Substitutions in a nanobody against carboxymuconolactone decarboxylase

The target was a bacterial carboxymuconolactone decarboxylase.

Target sequence: MKNQPPKRFTIFMDKYPEIANAYSALGDSVHKAGPLDEKTRALIKVAISGGARMEGAFHSHIKKARMLGVTREEVEHIVFLTLPTLGFPSMMTLLSWVEDLYKKK

Starting nanobody, numbered sequentially along its chain: QVQLVETGGGLVQPGGSLRLSCTASGFTFSLGDMNWVRQAPGKGLEWLSGIKPDAITTSYADSVKGRFTISRDNAKNTLYLQMNSLQPDDTAVYFCARFHFVGFDDWFDPDEFWGQGTQVTVSS

A model of the two together, with the target as the first chain:
């Protein structure tokens, strides 16, 4: 892990703190609106971001899931579960993104 | 430029206590969820605790609940971890980090900023 320049969204949040605070409050409300535990929510966010083809969010959610004890095998199983819905080329894209993440430190 | 700098690590006997500090710069500290994460020798990263910008809403991993207390001082851009009842299993490099489990990170590569870590060693 390395310190890096602020990303465009960090710059946005710093410039527009009222919008940032409101959006964070929305996320908090969604987070606690139901009974799912943290590990389950983390796995679901991996699946949602993968299905939406958001590579950056997909990597971020996998990193957070790993810190909650999710294994690489569990992440790969989520990717396999996409096959009947997303198709083989899309599943392979997600699998390649998993491989890319586990090569990086 | 974003910086997170951890201090307060060291050698402590089992049952002892340490207080870690993390000083932040280069981003609006008071808007970010802050977290403590550790990495034991030969192991992966383990999330320990998080605290919301309100400095009140906290969460803890089961492995440290009741022994560790997270806090923050938004005026000083500083995050803290009070660690009590330390055991050899707590030996690790401890990192402070800015990331969100919910909210802004649903649709973006999150702003993940990490310090270099501070070593905590618990042994006789």
């Amino acid at each position: 892990m390395k310190n890096q320049p602020p990303k465009r969204f960090t710059i946005f949040m710093d410039k527009y703190p009222e919008i940032a605070n409101a959006y964070s409050a929305l996320g908090d409300s969604v987070h606690k609106a139901g009974p799912l535990d943290e590990k389950t929510r983390a796995l679901i966010k991996v699946a949602i971001s993968g299905g939406a083809r958001m590579e950056g969010a997909f990597h971020s959610h996998i990193k957070k899931a790993r810190m909650l004890g999710v294994t690489r095998e569990e992440v790969e199983h989520i990717v396999f579960l996409t096959l009947p819905t997303l198709g083989f080329p899309s599943m392979m894209t997600l699998l390649s993104w998993v491989e890319d993440l586990y090569k990086k430190k | 430029q974003v910086q997170l700098v951890e201090t307060g690590g060291g050698l402590v006997q089992p049952g002892g206590s340490l207080r870690l500090s993390c000083t932040a710069s280069g981003f609006t500290f008071s808007l970010g969820d802050m977290n403590w994460v550790r990495q034991a020798p030969g192991k992966g990263l383990e999330w320990l605790s998080g605290i919301k910008p309100d400095a009140i809403t906290t969460s803890y991993a089961d492995s440290v609940k009741g022994r560790f207390t997270i806090s923050r001082d938004n005026a000083k851009n500083t995050l803290y971890l009070q660690m009590n009842s330390l055991q050899p299993d707590d030996t690790a490099v401890y990192f402070c980090a800015r990331f969100h489990f919910v909210g802004f990170d649903d649709w973006f590569d999150p702003d993940e900023f990490w310090g270099q870590g501070t070593q905590v060693t618990v042994s006789s």

All complexes here were modelled, and every binding outcome is a prediction, not a measurement.

The first candidate made the substitution F99→Q in the binder's CDR3 loop, where phenylalanine lay against target K64 and M67. Modelled with the target, it seemed a far weaker binder than the starting design, which remained the reference. No reliable binding arrangement emerged, suggesting that a polar amide suited this nonpolar contact poorly.

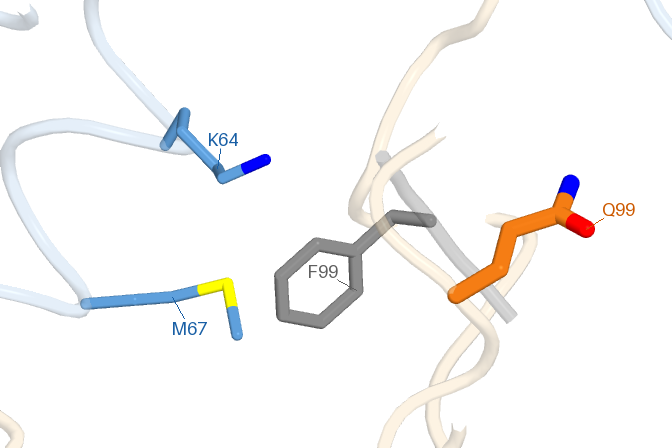
F99→Q is shown with the old side chain in gray, the new one in orange, and target K64 and M67 in blue. The close-ups each come from a single predicted structure, whose polar contacts are dashed; some don't hold up in repeat predictions, and the text doesn't count them.

The next candidate combined R98→V and D105→Q in CDR3, where R98 grazed target T10 and M13 and D105 rested on target H61. Predicted affinity fell sharply, and the binder's placement became uncertain. Losing either charge could have been responsible.

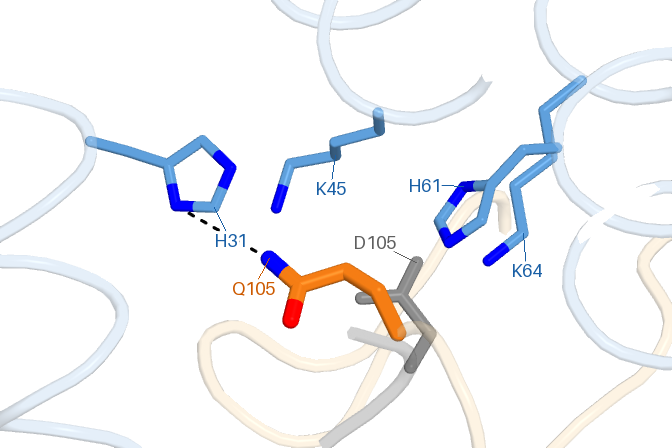
D105→Q is shown with target H31, K45, H61 and K64.

S59→T changed a CDR2 residue that had no lasting contact with the target. The variant was predicted to bind about as well as the reference and was not kept. Threonine found no steady partner either, which probably explained the indifference.

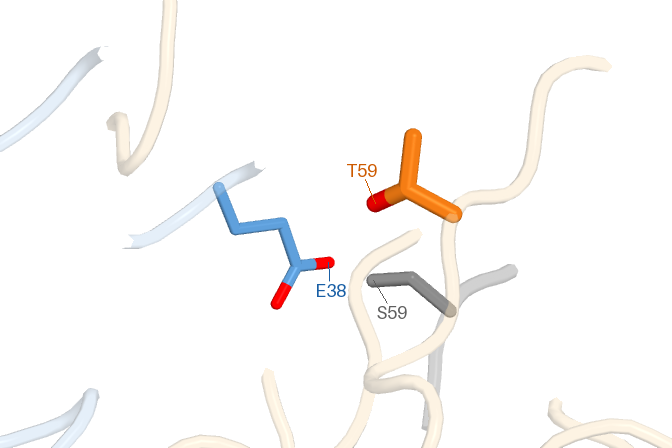
S59→T is shown with target E38.

F113→S replaced a CDR3 ring that brushed target P5, P6 and T10. It was expected to make the nanobody a looser binder. The complex could not be modelled with confidence, hinting that the ring mattered more than its light contacts implied.

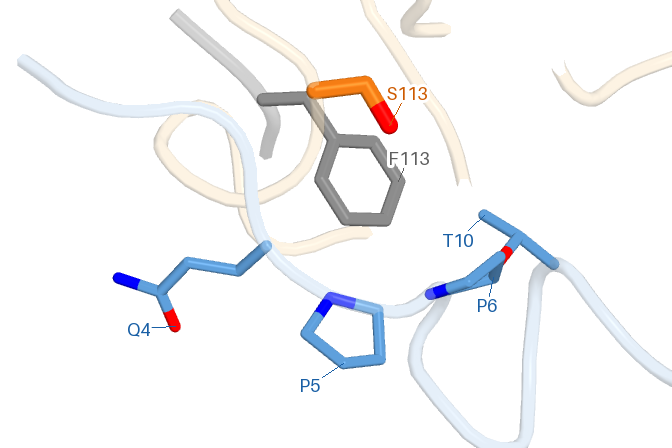
F113→S appears with target Q4, P5, P6 and T10.

V102→H altered a CDR3 residue lying against target G27 and H31. In the modelled complex, the variant seemed no different as a binder, so the reference stood. Histidine kept both contacts, although binder F99 lost target K64. The site apparently allowed a larger, more polar residue without rewarding it.

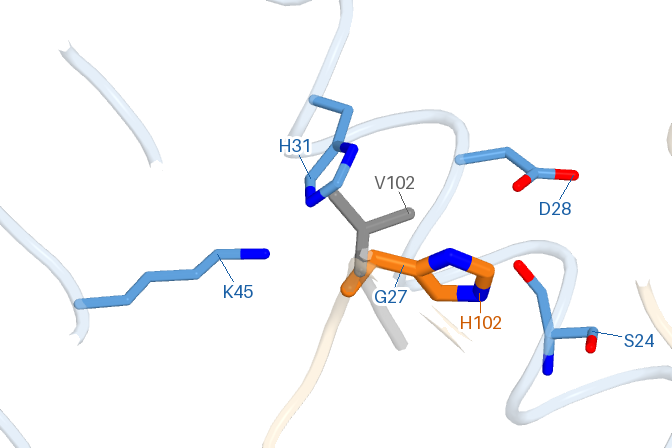
V102→H appears with target S24, G27, D28 and H31.

With F113→H, histidine replaced the phenylalanine beside target P5, P6 and T10, and predicted affinity fell. Histidine held no steady contact, while contacts elsewhere were both gained and lost. A smaller, polar ring was probably a poor partner for the target's prolines.

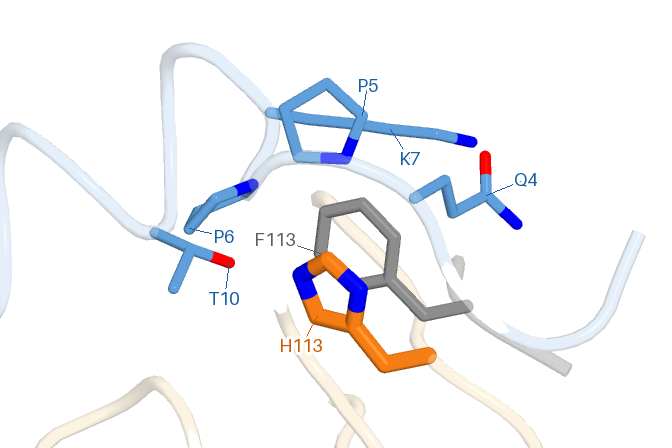
F113→H is shown with target P5, P6, K7 and T10.

F101→Y added a hydroxyl to the CDR3 ring resting on target K64 and L68. This candidate was predicted to bind far less avidly than the reference. It yielded no dependable complex, perhaps because the hydroxyl lacked room or a hydrogen-bond partner.

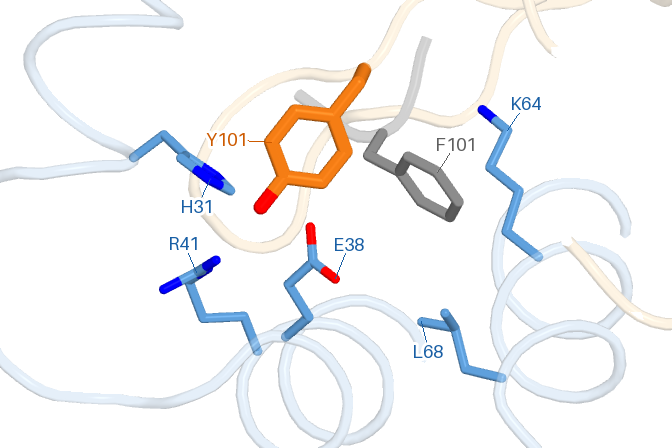
F101→Y is overlaid on the reference pose with target H31, E38, K64 and L68.

F99→L put leucine in place of the ring against target K64 and M67. It was predicted to make the nanobody a tighter binder, and this candidate became the reference. Leucine kept only M67, and binder F101 lost target L68. However, binder F104 and P110 reached target F12 and F9, respectively, and binder D111 hydrogen-bonded to the backbone of target K7. A smaller but still hydrophobic residue may have let the loop settle better.

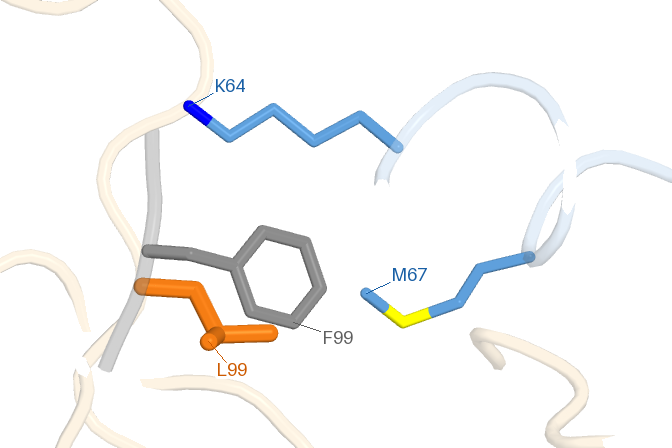
F99→L is shown with target K64 and M67.

W107→F shrank a CDR3 residue that touched target Y23 and M54 and hydrogen-bonded to Y23. Once modelled, the variant seemed a much weaker binder, with no trustworthy placement. Phenylalanine lacks both the breadth and the ring NH of tryptophan, and either may have mattered.

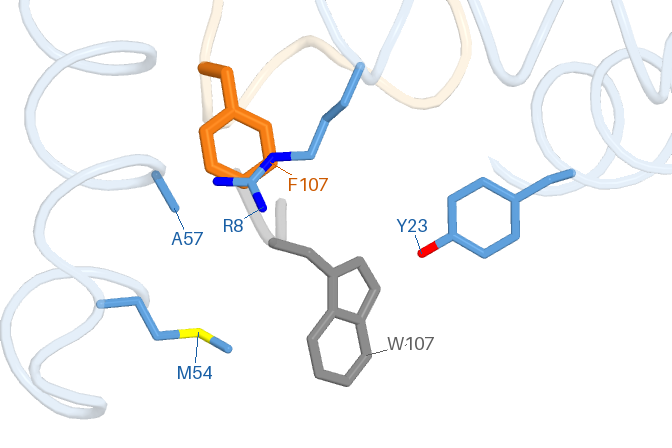
W107→F is overlaid on the reference pose with target R8, Y23, M54 and A57.

R98→E and L99→V came together. In the reference, R98 touched target F9 and hydrogen-bonded to target T10, while L99 met target M67. Predicted affinity dropped steeply, and no convincing complex formed. The charge reversal, the shorter hydrophobic side chain or both could have been at fault.

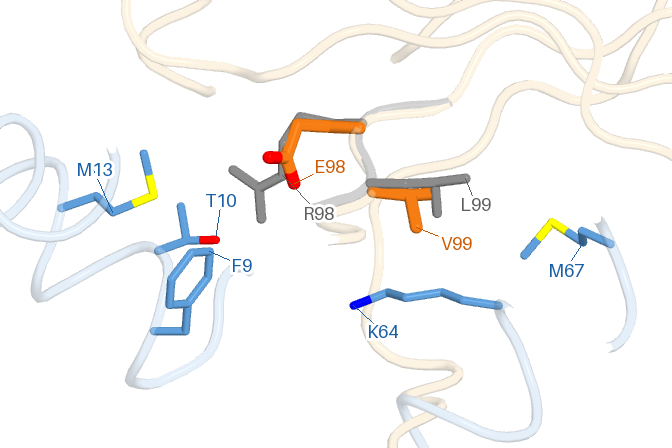
R98→E and L99→V are overlaid on the reference pose with target F9, T10 and M67.

D106→G and D109→P removed two CDR3 aspartates. D106 had a salt bridge to target K45 and a hydrogen bond to target H61, while D109 lay on target G56 and S60 and paired with target K63. The variant was predicted to bind more avidly than the reference, and both substitutions were carried forward.

Glycine only grazed target M54 and A57, and proline kept the G56 and S60 contacts. Binder F101 regained target L68, binder F104 traded target F12 for S24, and binder D105 lost a salt bridge to target K64. A better loop shape, or less charge to strip of water, may have outweighed the lost bonds, but neither substitution was tested alone.

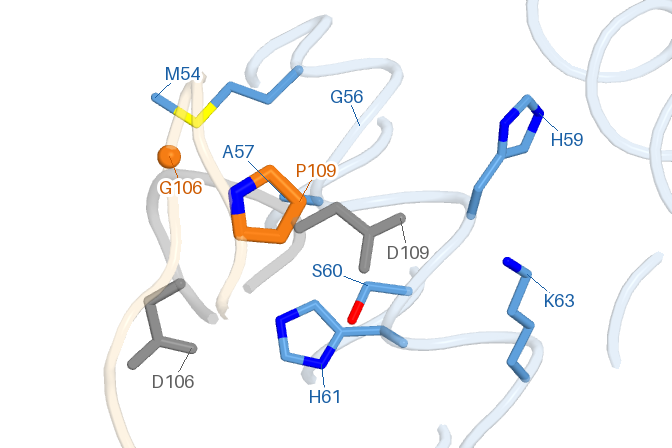
D106→G and D109→P appear with target M54, G56, A57, S60, H61 and K63.

F113→Y added a hydroxyl to a ring that now rested on target Q4, P6 and T10. It was expected to loosen binding. Tyrosine hydrogen-bonded to target T10 and the backbone of target K7 but lost P6. As with serine and histidine, polarity seemed a poor exchange for nonpolar contact.

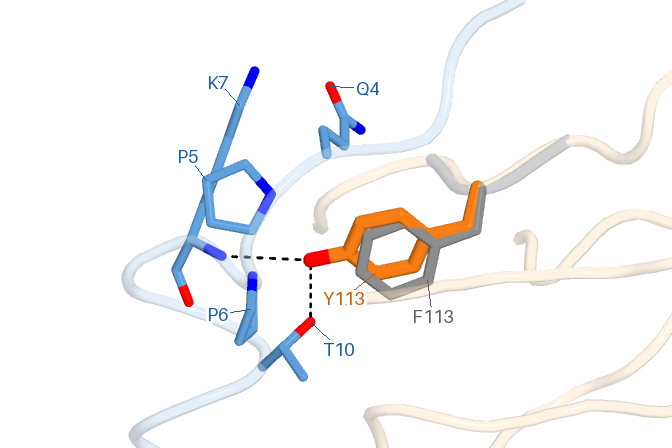
F113→Y is shown with target Q4, P6, K7 and T10.

E112→L replaced a CDR3 glutamate that only skimmed target Q4 and K63. The modelled variant seemed a far weaker binder and could not be placed reliably. Such faint contacts did not explain so large a loss.

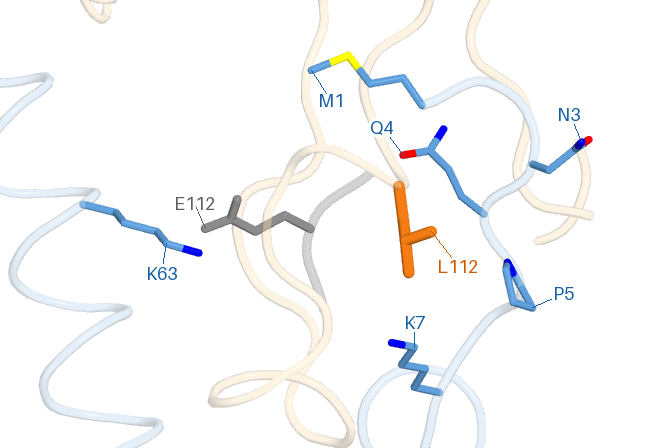
E112→L is overlaid on the reference pose with target N3, Q4, K7 and K63.

H100→S shortened a CDR3 residue that lay against target F9 and M13 and hydrogen-bonded through its backbone to target K64. Predicted affinity declined. The backbone bond survived, but both side-chain contacts vanished and binder L99 lost target M67, among other losses. Serine was probably too small to fill the space.

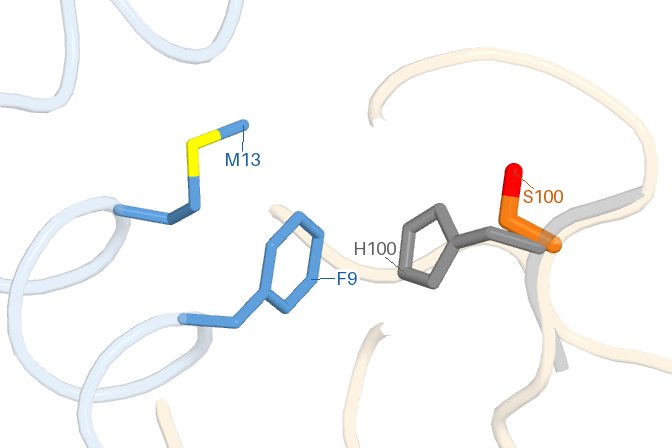
H100→S appears with target F9 and M13.

F101→M exchanged a residue that touched target K64 and L68 and made a backbone hydrogen bond to target K45. This candidate was predicted to bind more avidly and became the reference. Methionine kept K64 and L68 but not the K45 bond. Binder K52 gained a hydrogen bond to target S24, while binder V102 and F113 lost target G27 and T10, respectively. A flexible hydrophobic chain may have fitted better than either aromatic ring.

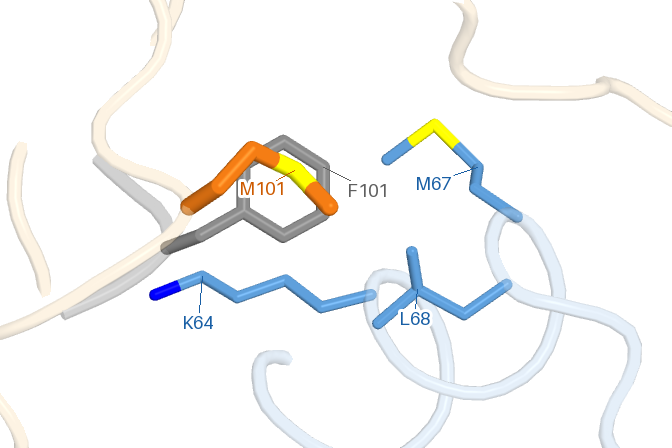
F101→M is shown with target K64, M67 and L68.

P109→G removed the proline resting on target G56 and S60. It was expected to make the nanobody a far looser binder, and its position on the target became doubtful. Unlike proline or the earlier aspartate, glycine offered no side chain, and it may have left the loop too mobile.

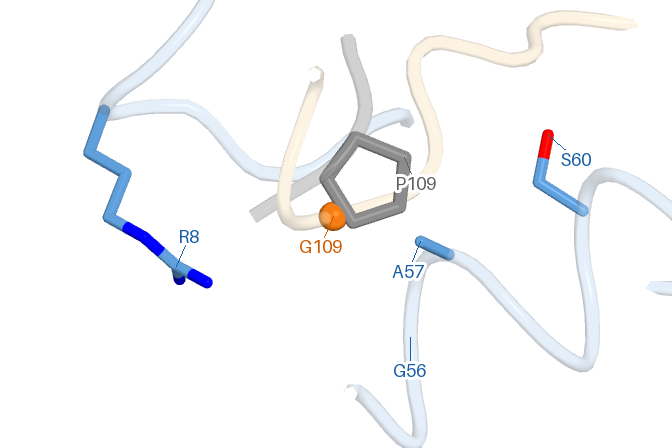
P109→G appears with target R8, G56, A57 and S60.

H100→E put an acid in place of the histidine against target F9 and M13. In modelling, the variant seemed a much weaker binder and gave no credible complex. A negative charge beside those nonpolar residues was plausibly costlier than the gap left by serine.

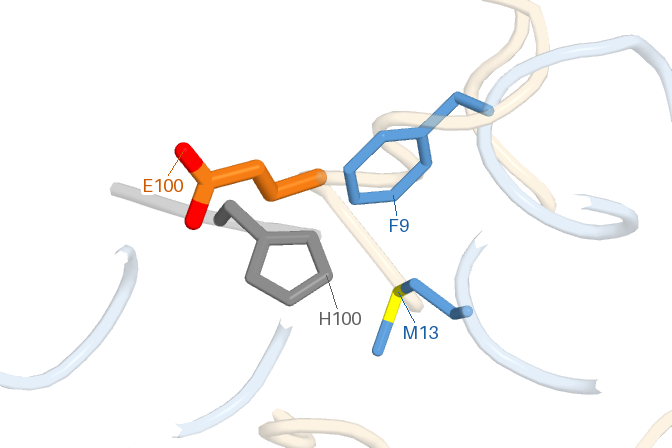
H100→E is overlaid on the reference pose with target F9 and M13.

F104→V and D105→Q changed neighbours in CDR3. F104 touched target F9, Y23 and S24, while D105 met target H61 and formed a salt bridge with target K45. Predicted affinity fell. Valine merely brushed target K64 and glutamine target Y23, though binder F113 regained target T10. Lost aromatic packing, the lost salt bridge or both probably accounted for the decline.

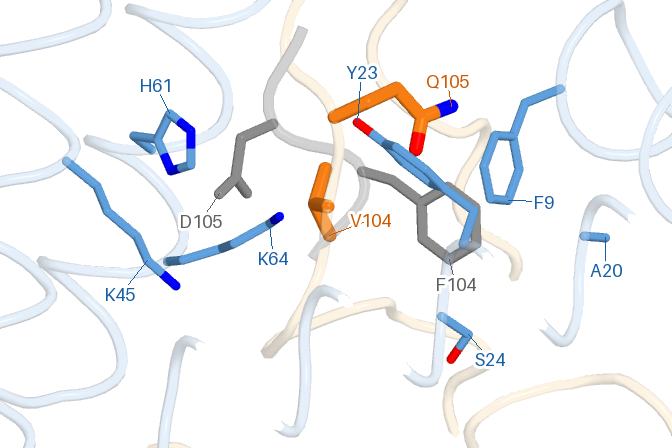
F104→V and D105→Q appear with target F9, Y23, S24, K45, H61 and K64.

The best design overall carried F99→L, F101→M, D106→G and D109→P. It was predicted to bind far better than the start, with a confidently modelled interface.

Final sequence: QVQLVETGGGLVQPGGSLRLSCTASGFTFSLGDMNWVRQAPGKGLEWLSGIKPDAITTSYADSVKGRFTISRDNAKNTLYLQMNSLQPDDTAVYFCARLHMVGFDGWFPPDEFWGQGTQVTVSS

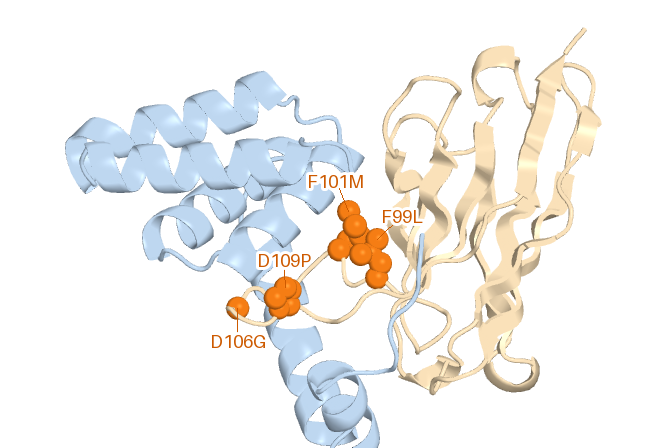
The whole final complex shows the target in pale blue and the binder in pale orange, with side chains that differ from the start as orange spheres.

The predictions favored an interface carried mainly by CDR3. Around target K64, M67 and L68, they preferred nonaromatic hydrophobic residues, leucine at binder position 99 and methionine at 101, alongside the unchanged framework residues V37, L45, W47 and W114. They favored keeping binder H100 against target F9 and M13, binder W107 against target M54, and binder F113 against target P6. Binder G106 and P109 were favored as a pair, while support for keeping binder R98, F104 and D105 came only from double substitutions.

In the binder, the predictions argued against a polar amide at 99, a small or acidic residue at 100, tyrosine at 101, a smaller ring at 107, glycine at 109, leucine for E112, and polar groups at 113. Overall, they appeared to reward nonpolar fit and loop shape more than additional hydrogen bonds or salt bridges.